Target, a lytic transglycosylase from Pseudomonadota: MKRPIFYCKSWFRAKKRPTDVWAEEQARSAHINKKQYTALVDSADRPYCFLDVTEQVVGVGFLDENLRESLTYAFQRIENGKLFLTMATHREFEGETDKIASGISYVFKQDGTVQMRREFFSPHRLEVSTTSTDVSANYSVVPEFGEYDDFIKIERG

Starting minibinder, 90 residues: MFLDILKRIFKSVGVSDTPPPPSISFDDEDVSNEEILQYLKSLLDSGDFDPFQVWDIYDIFAQNRDDDDDDYDEIQNLFYKLLDKAQNTS

Predicted complex (target, then binder):
């Protein structure tokens, strides 16, 4: 069974709701004209995730039970109609609030280089590191309109 | 397992405890497209930039999008140039 998809101009992070809900044909037109639009998976009110689709970047915000962005992926367009997962960020929040307790981000290069940034906020400090890893799971293809399954899977590889 | 694999990889590698680099403050205020544009231009001119900061600013730009602004397309193009440059920097 296909997961329902809804469309809007953007997901309003501060208010945890869509802005300017769009009909499917408005989003399709934006997709065809290479303009930004947002897809909401499973629900318009409490989506599993939102995708910000542009010509060169597909951003995915996975939402927890309080509609906070606990995990985000950013896919960057590369050659030959491919996308590459360039950044992943996981956040931990203080209790049920929107206050971020810590975050960890990874930036990937196609050559296998991966940089890590871990940020703590009480007290504020930053840990950084660099190493190499297999990035074969980071690749995807530019989506056809309505086909986002490869972007919304949390587990990759 | 994807995130778990990454966490395990970095557990075996030493980390540096560094001061956070200077960043644009985006507390509860919207960042203007003009501020983003000037910042991105400065990063391109220097050629030495932190890809984490570029992605952080991109995320803010995507949230505060004003596609009627004359600077909108220029900002997007600058982001794409910076992101491409980050992939090709050795």
């Amino acid at each position: 069974m296909k997961r329902p998809i809804f469309y809007c101009k953007s997901w309003f992070r501060a208010k945890k709701r869509p802005t300017d809900v769009w009909a499917e044909e408005q989003a399709r037109s934006a997709h065809i004209n290479k303009k930004q639009y947002t897809a909401l998976v499973d629900s318009a009110d409490r989506p599993y995730c939102f995708l910000d689709v542009t010509e060169q970047v597909v951003g995915v915000g996975f939402l927890d039970e309080n509609l906070r962005e606990s995990l985000t992926y950013a896919f960057q367009r590369i050659e030959n109609g491919k996308l590459f997962l360039t950044m992943a960020t996981h956040r931990e929040f203080e209790g049920e609030t929107d206050k971020i307790a810590s975050g960890i981000s990874y930036v990937f290069k196609q050559d296998g280089t991966v940089q890590m940034r871990r940020e703590f906020f009480s007290p504020h400090r930053l840990e950084v590191s660099t190493t190499s890893t297999d990035v074969s799971a980071n690749y995807s293809v530019v989506p056809e309109f309505g086909e986002y399954d490869d972007f919304i899977k949390i587990e990759r590889g | 397992m994807f995130l778990d694999i990454l966490k395990r990889i970095f557990k075996s590698v030493g980390v540096s405890d560094t001061p956070p680099p200077p960043s644009i403050s985006f507390d509860d205020e919207d960042v203007s497209n003009e501020e983003i544009l000037q910042y991105l231009k400065s990063l391109l001119d220097s050629g030495d930039f932190d890809p984490f900061q570029v992605w952080d600013i991109y995320d803010i730009f995507a949230q505060n999008r004003d596609d009627d602004d004359d600077d909108y397309d220029e900002i997007q193009n600058l982001f794409y140039k910076l992101l491409d440059k980050a992939q090709n920097t050795s």

The site lay mostly on the target's strands. Binder helix 1 rested F2 and F10 on largely hydrophobic patches, a short strand paired with target L126 and V128, and helices 3 and 4 covered a surface running from target R117 to T54. All structures and outcomes were computed, not measured. The starting design served as the first baseline.

The predicted binding verdict on F2N+Q53N+Q63T was that it worsened. In helix 1, F2 had packed against target Y73, L85, E155 and R156, whereas the small, polar N2 found no lasting partner. That loss probably outweighed the new backbone hydrogen bond from T63 to target A14.

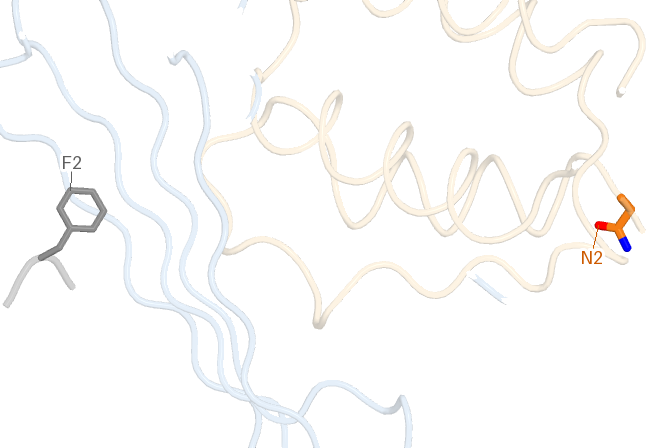
F2N, with the old binder overlaid on the new pose and no target residue near enough to draw; close-ups show old side chains gray, new ones orange and target residues blue. Only one of the repeated predictions is pictured each time, with dashes for its possible hydrogen bonds; the description keeps to bonds found in a majority of the models.

Following F52M+Y58Q+Q76R, the modelled complex was far less stable. The variant could not be placed reliably, so its contacts offered no explanation. It had given up helix 3 aromatics: F52, which lay across target S105–V107 and Q115–R117, and Y58, which met target V57.

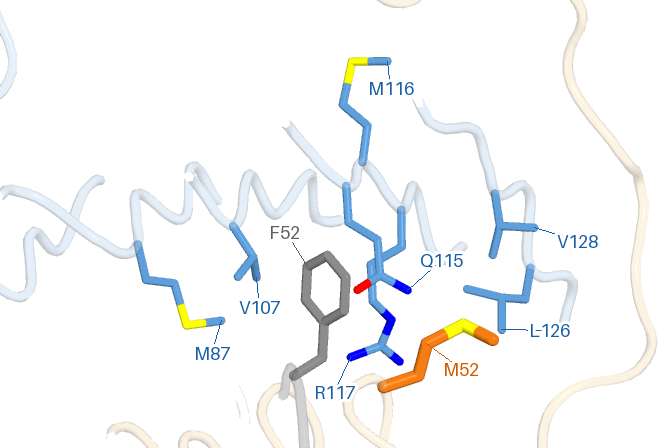
F52M near target M87, V107 and Q115–R117.

With K7L+F10Q+S16K+Y58L, predicted affinity fell sharply. Again the binder's position was uncertain. F10 had nestled among target Y106, V114, M116 and S129–T131, so a polar amide there was a plausible cause, though not an isolated one.

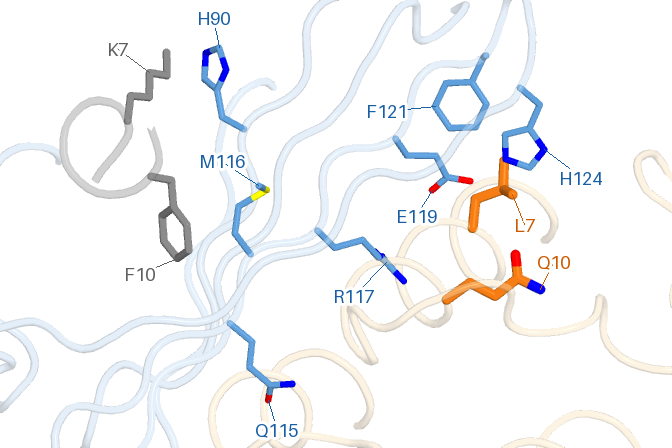
F10Q and K7L, overlaid on the earlier pose, near target H90 and Q115–R117.

On this prediction, D56N+D69E+A86I made binding stronger. Neutral N56 in helix 3 gave up the salt bridge to target R117, which binder D50 took over. In helix 4, E69 made no persistent contact and I86 only grazed target V107 and K109. The contacts did not clearly explain the gain. This variant became the baseline.

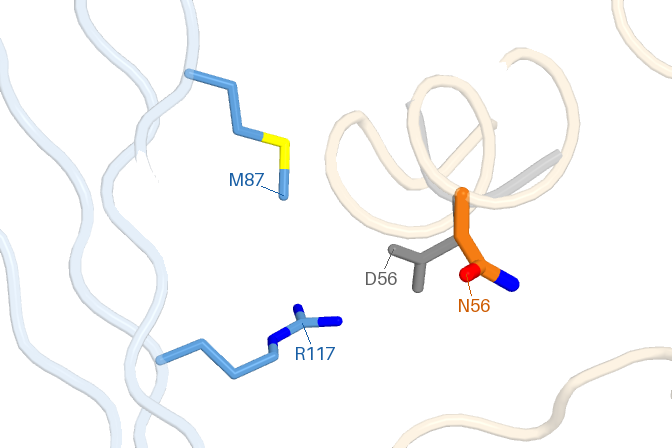
D56N beside target M87 and R117.

As a result of F2N+F52Y+D59N, much predicted affinity was lost. N2 again disengaged, and N59 lacked the charge to bridge to target R13. In a shifted pose, Y52 met target M87, S105 and R117 but left V107 and M116. Its hydroxyl may have suited that surface poorly.

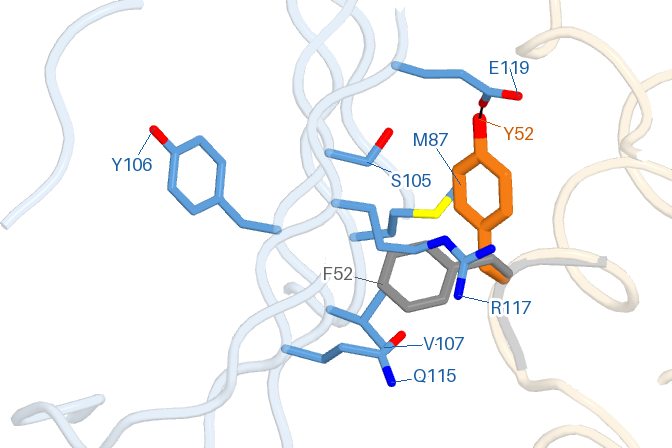
F52Y among target M87, S105, V107 and R117.

P20N+Y58H+Q63Y was worth a look because it impaired modelled binding. H58 still met target V57, and Y63 added target D52 to its contact with R13. However, loop residue N20 left target H124, and nearby G14 and V15 lost their hold, suggesting that the segment around the binder's strand had loosened.

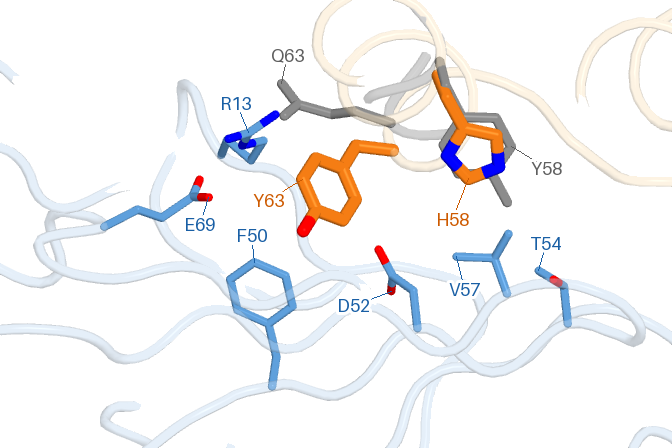
Q63Y and Y58H near target R13, D52 and V57.

For D17Q+P20F+Y80T, the computed verdict was roughly steady. F20 kept target H124 and reached L126, while Q17 only brushed target R125. In helix 4, T80 lost the tyrosine's hydrogen bond to target T54. Gains and losses may have cancelled, and the baseline stayed.

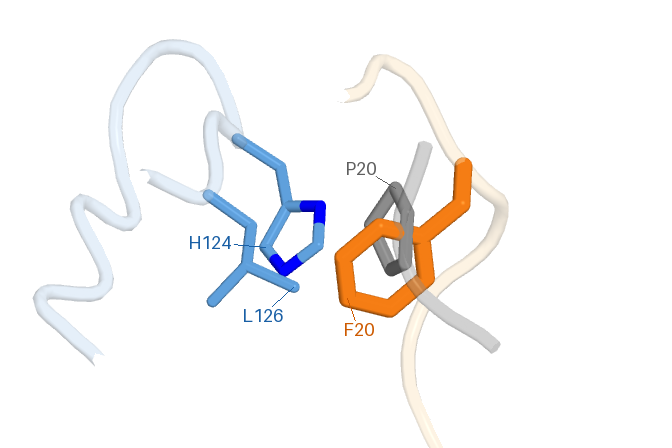
P20F beside target H124 and L126.

Following D17E+T18V+D73E, the predicted complex was more stable. On the binder's strand, the longer E17 formed a salt bridge with target R125. V18 kept the backbone pairing and packed on target L126 as well as V128, as suits a nonpolar, strand-favoring residue. E73 had no regular partner, so the strand was the likelier source of the gain. All three substitutions were carried forward.

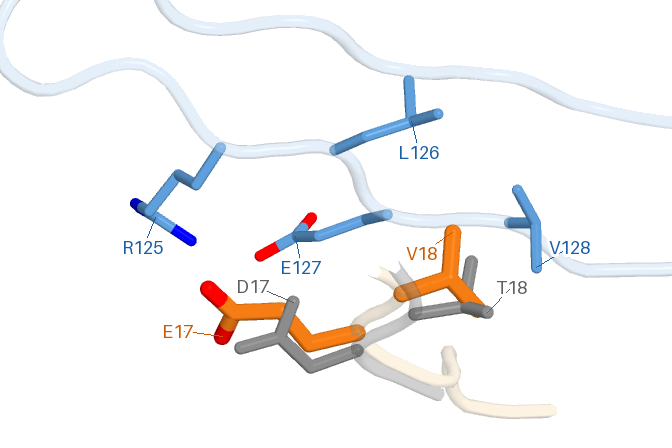
T18V and D17E along target R125–V128.

With D4L+F10M+D84A, expected affinity decreased greatly. Flexible M10 met target M116, R118 and E127, abandoning Y106 and V114, which suggested that this hollow preferred a flat ring. L4 hardly reached the target, while A84 made a backbone hydrogen bond to target Q76.

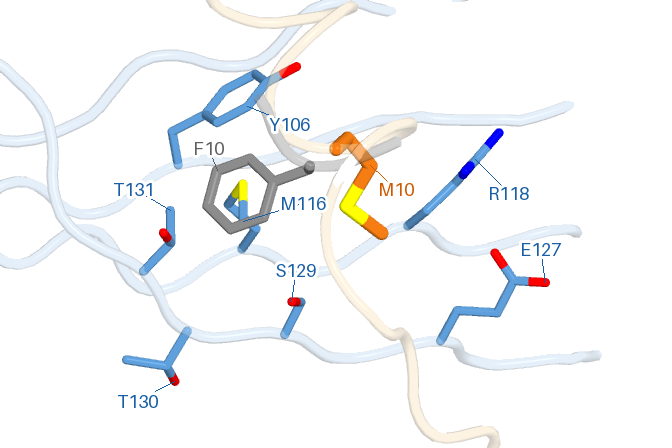
F10M near target Y106, M116, R118 and E127.

On this prediction, E17Q+A62V+Q63M+T89K left binding about the same. Q17 traded the salt bridge for hydrogen bonds to target R125 and E127, so charge there seemed dispensable. V62 gained packing on target D52, M63 stayed against target R13, and K89 lost the backbone bond to target K109. None was kept.

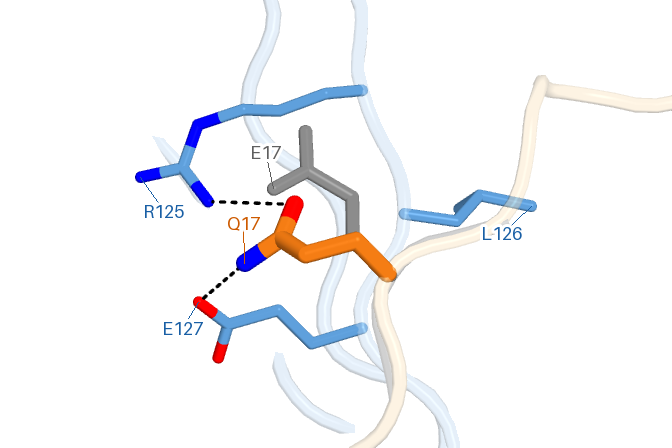
E17Q beside target R125–E127.

As a result of V13S+S16R+Y58I+Q63R, computed affinity dropped steeply. Small, polar S13 no longer packed on target T131, and I58 left target V57. R16 retained the strand pairing, and R63 bridged to target D52. The lost nonpolar packing was a possible cause.

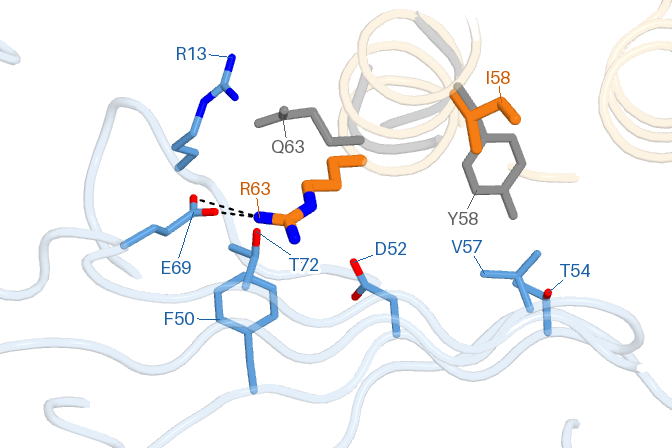
Q63R and Y58I near target R13, D52 and V57.

P20S+D50S+A62G merited a look, since it severely impaired predicted binding. S20 replaced proline's packing with a hydrogen bond to target H124, S50 could not bridge to target R117, and G62 made no lasting contact. Binder F10, though unchanged, also slipped off target Y106, V114 and T130. Any of these changes could have contributed.

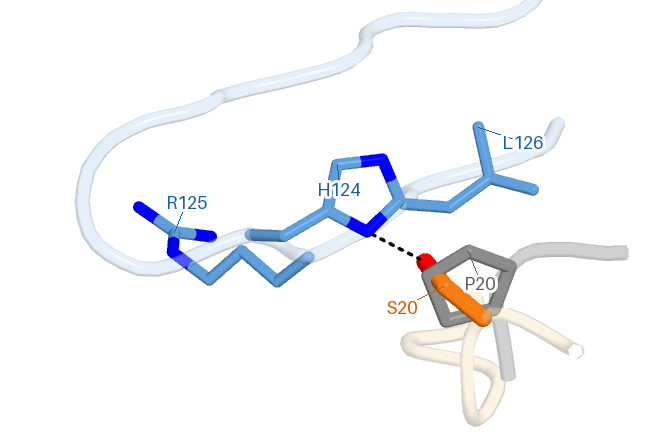
P20S beside target H124–L126.

The modelled verdict on M1Y+I9L+T89D was that binding worsened. Both terminal substitutions kept their backbone hydrogen bonds, and L9 in helix 1 packed more closely on target T131 and T133. Yet F10 again left target Y106 and V114, so the added contact may have come at its neighbor's expense.

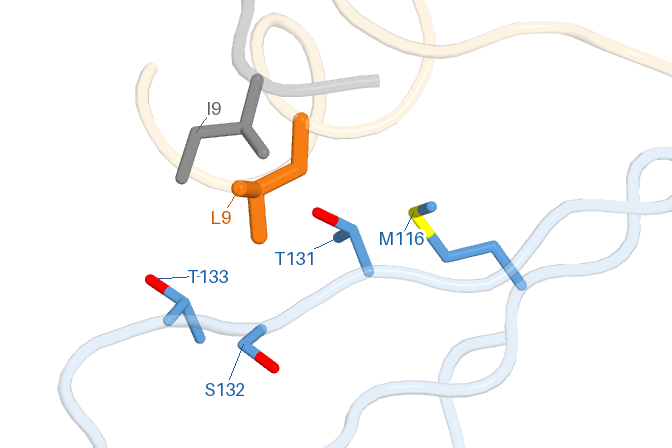
I9L near target M116 and T131–T133.

Following W55L+Q63R+L83I+D84A, the computed complex was more stable. The pose shifted. Bulky W55 had covered target V57, A74, Q76, T86 and M87; the smaller L55 moved to target T89, and I83 from helix 4 took over V57 and A74. R63 was left at the fringe, and A84 bonded through its backbone to target Q76. Binder N56 now hydrogen-bonded to target R117 as the D50 bridge disappeared. Removing the indole may have let the helices reseat, but no substitution was isolated. This became the baseline.

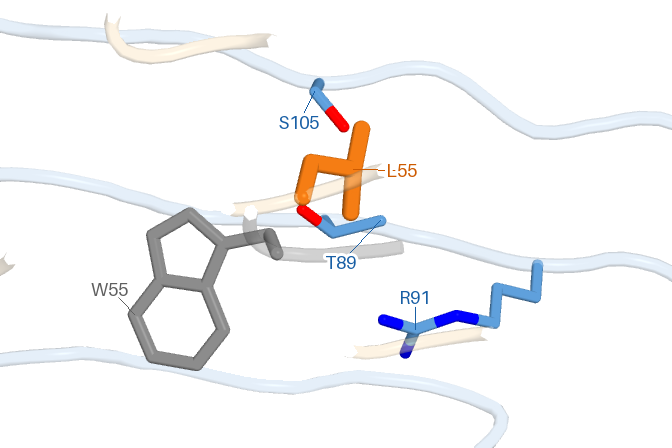
W55L, with the old binder overlaid on the new pose, near target T89, R91 and S105.

With Y58V+Y72D+Q76S+Y80S, predicted affinity decreased greatly. In the baseline, Y58 had hydrogen-bonded to target R13 and E69, Y72 to the backbone of target W11 and R13, and Y80 to target D52, each ring also packing. The short replacements made only glancing contact or none, and the pose moved. Losing both rings and hydroxyls probably explained the drop.

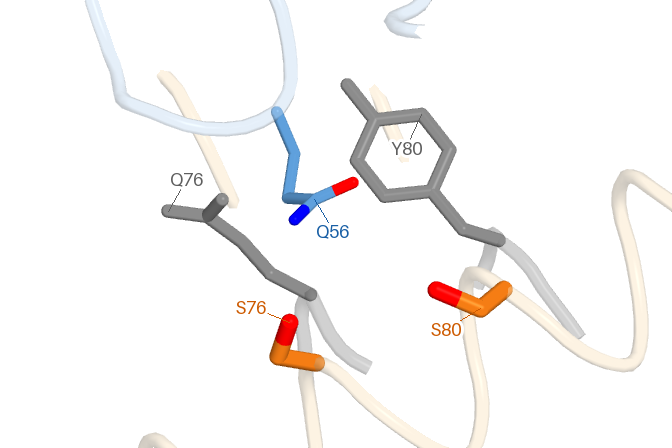
Y80S and Q76S, with the old binder overlaid on the new pose, near target Q56.

On this prediction, V15W+R63S+I83Y made binding much weaker. Loop residue W15 spread from target M116 and E127 onto their neighbors, but binder F10 lost target Y106 and V114, suggesting crowding. Y83 exchanged target A74 for M87, and S63 remained peripheral.

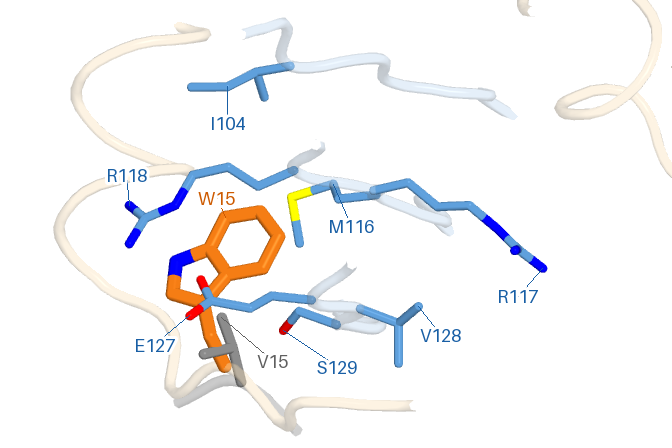
V15W against target M116–R118 and E127–S129.

The best design carried D17E+T18V+W55L+D56N+Q63R+D69E+D73E+L83I+D84A+A86I. Its interface was confidently modelled, and its predicted binding was far better than the start's.

Final sequence: MFLDILKRIFKSVGVSEVPPPPSISFDDEDVSNEEILQYLKSLLDSGDFDPFQVLNIYDIFARNRDDDEDDYEEIQNLFYKLIAKIQNTS

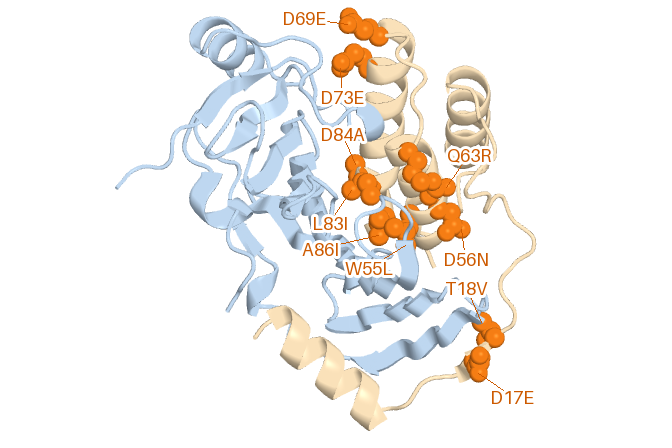
The whole final complex, with the target pale blue, the binder pale orange and side chains that differ from the start as orange spheres.

Although substitutions always came in groups, the predictions favored phenylalanine at binder positions 2, 10 and 52, facing target Y73/L85, Y106/V114 and V107/R117, respectively. Along target H124–V128, they favored backbone pairing, with valine at binder position 18, glutamate or glutamine at 17, and proline or phenylalanine at 20. In the final pose, medium aliphatic side chains suited binder positions 55 and 83, while tyrosines at 58, 72 and 80 supplied both packing and hydrogen bonds. The changes to avoid were replacing those aromatics, putting small polar residues at binder positions 13 or 20, and adding bulk at 15. Extra contacts did not pay off in the models when binder F10 left its seat.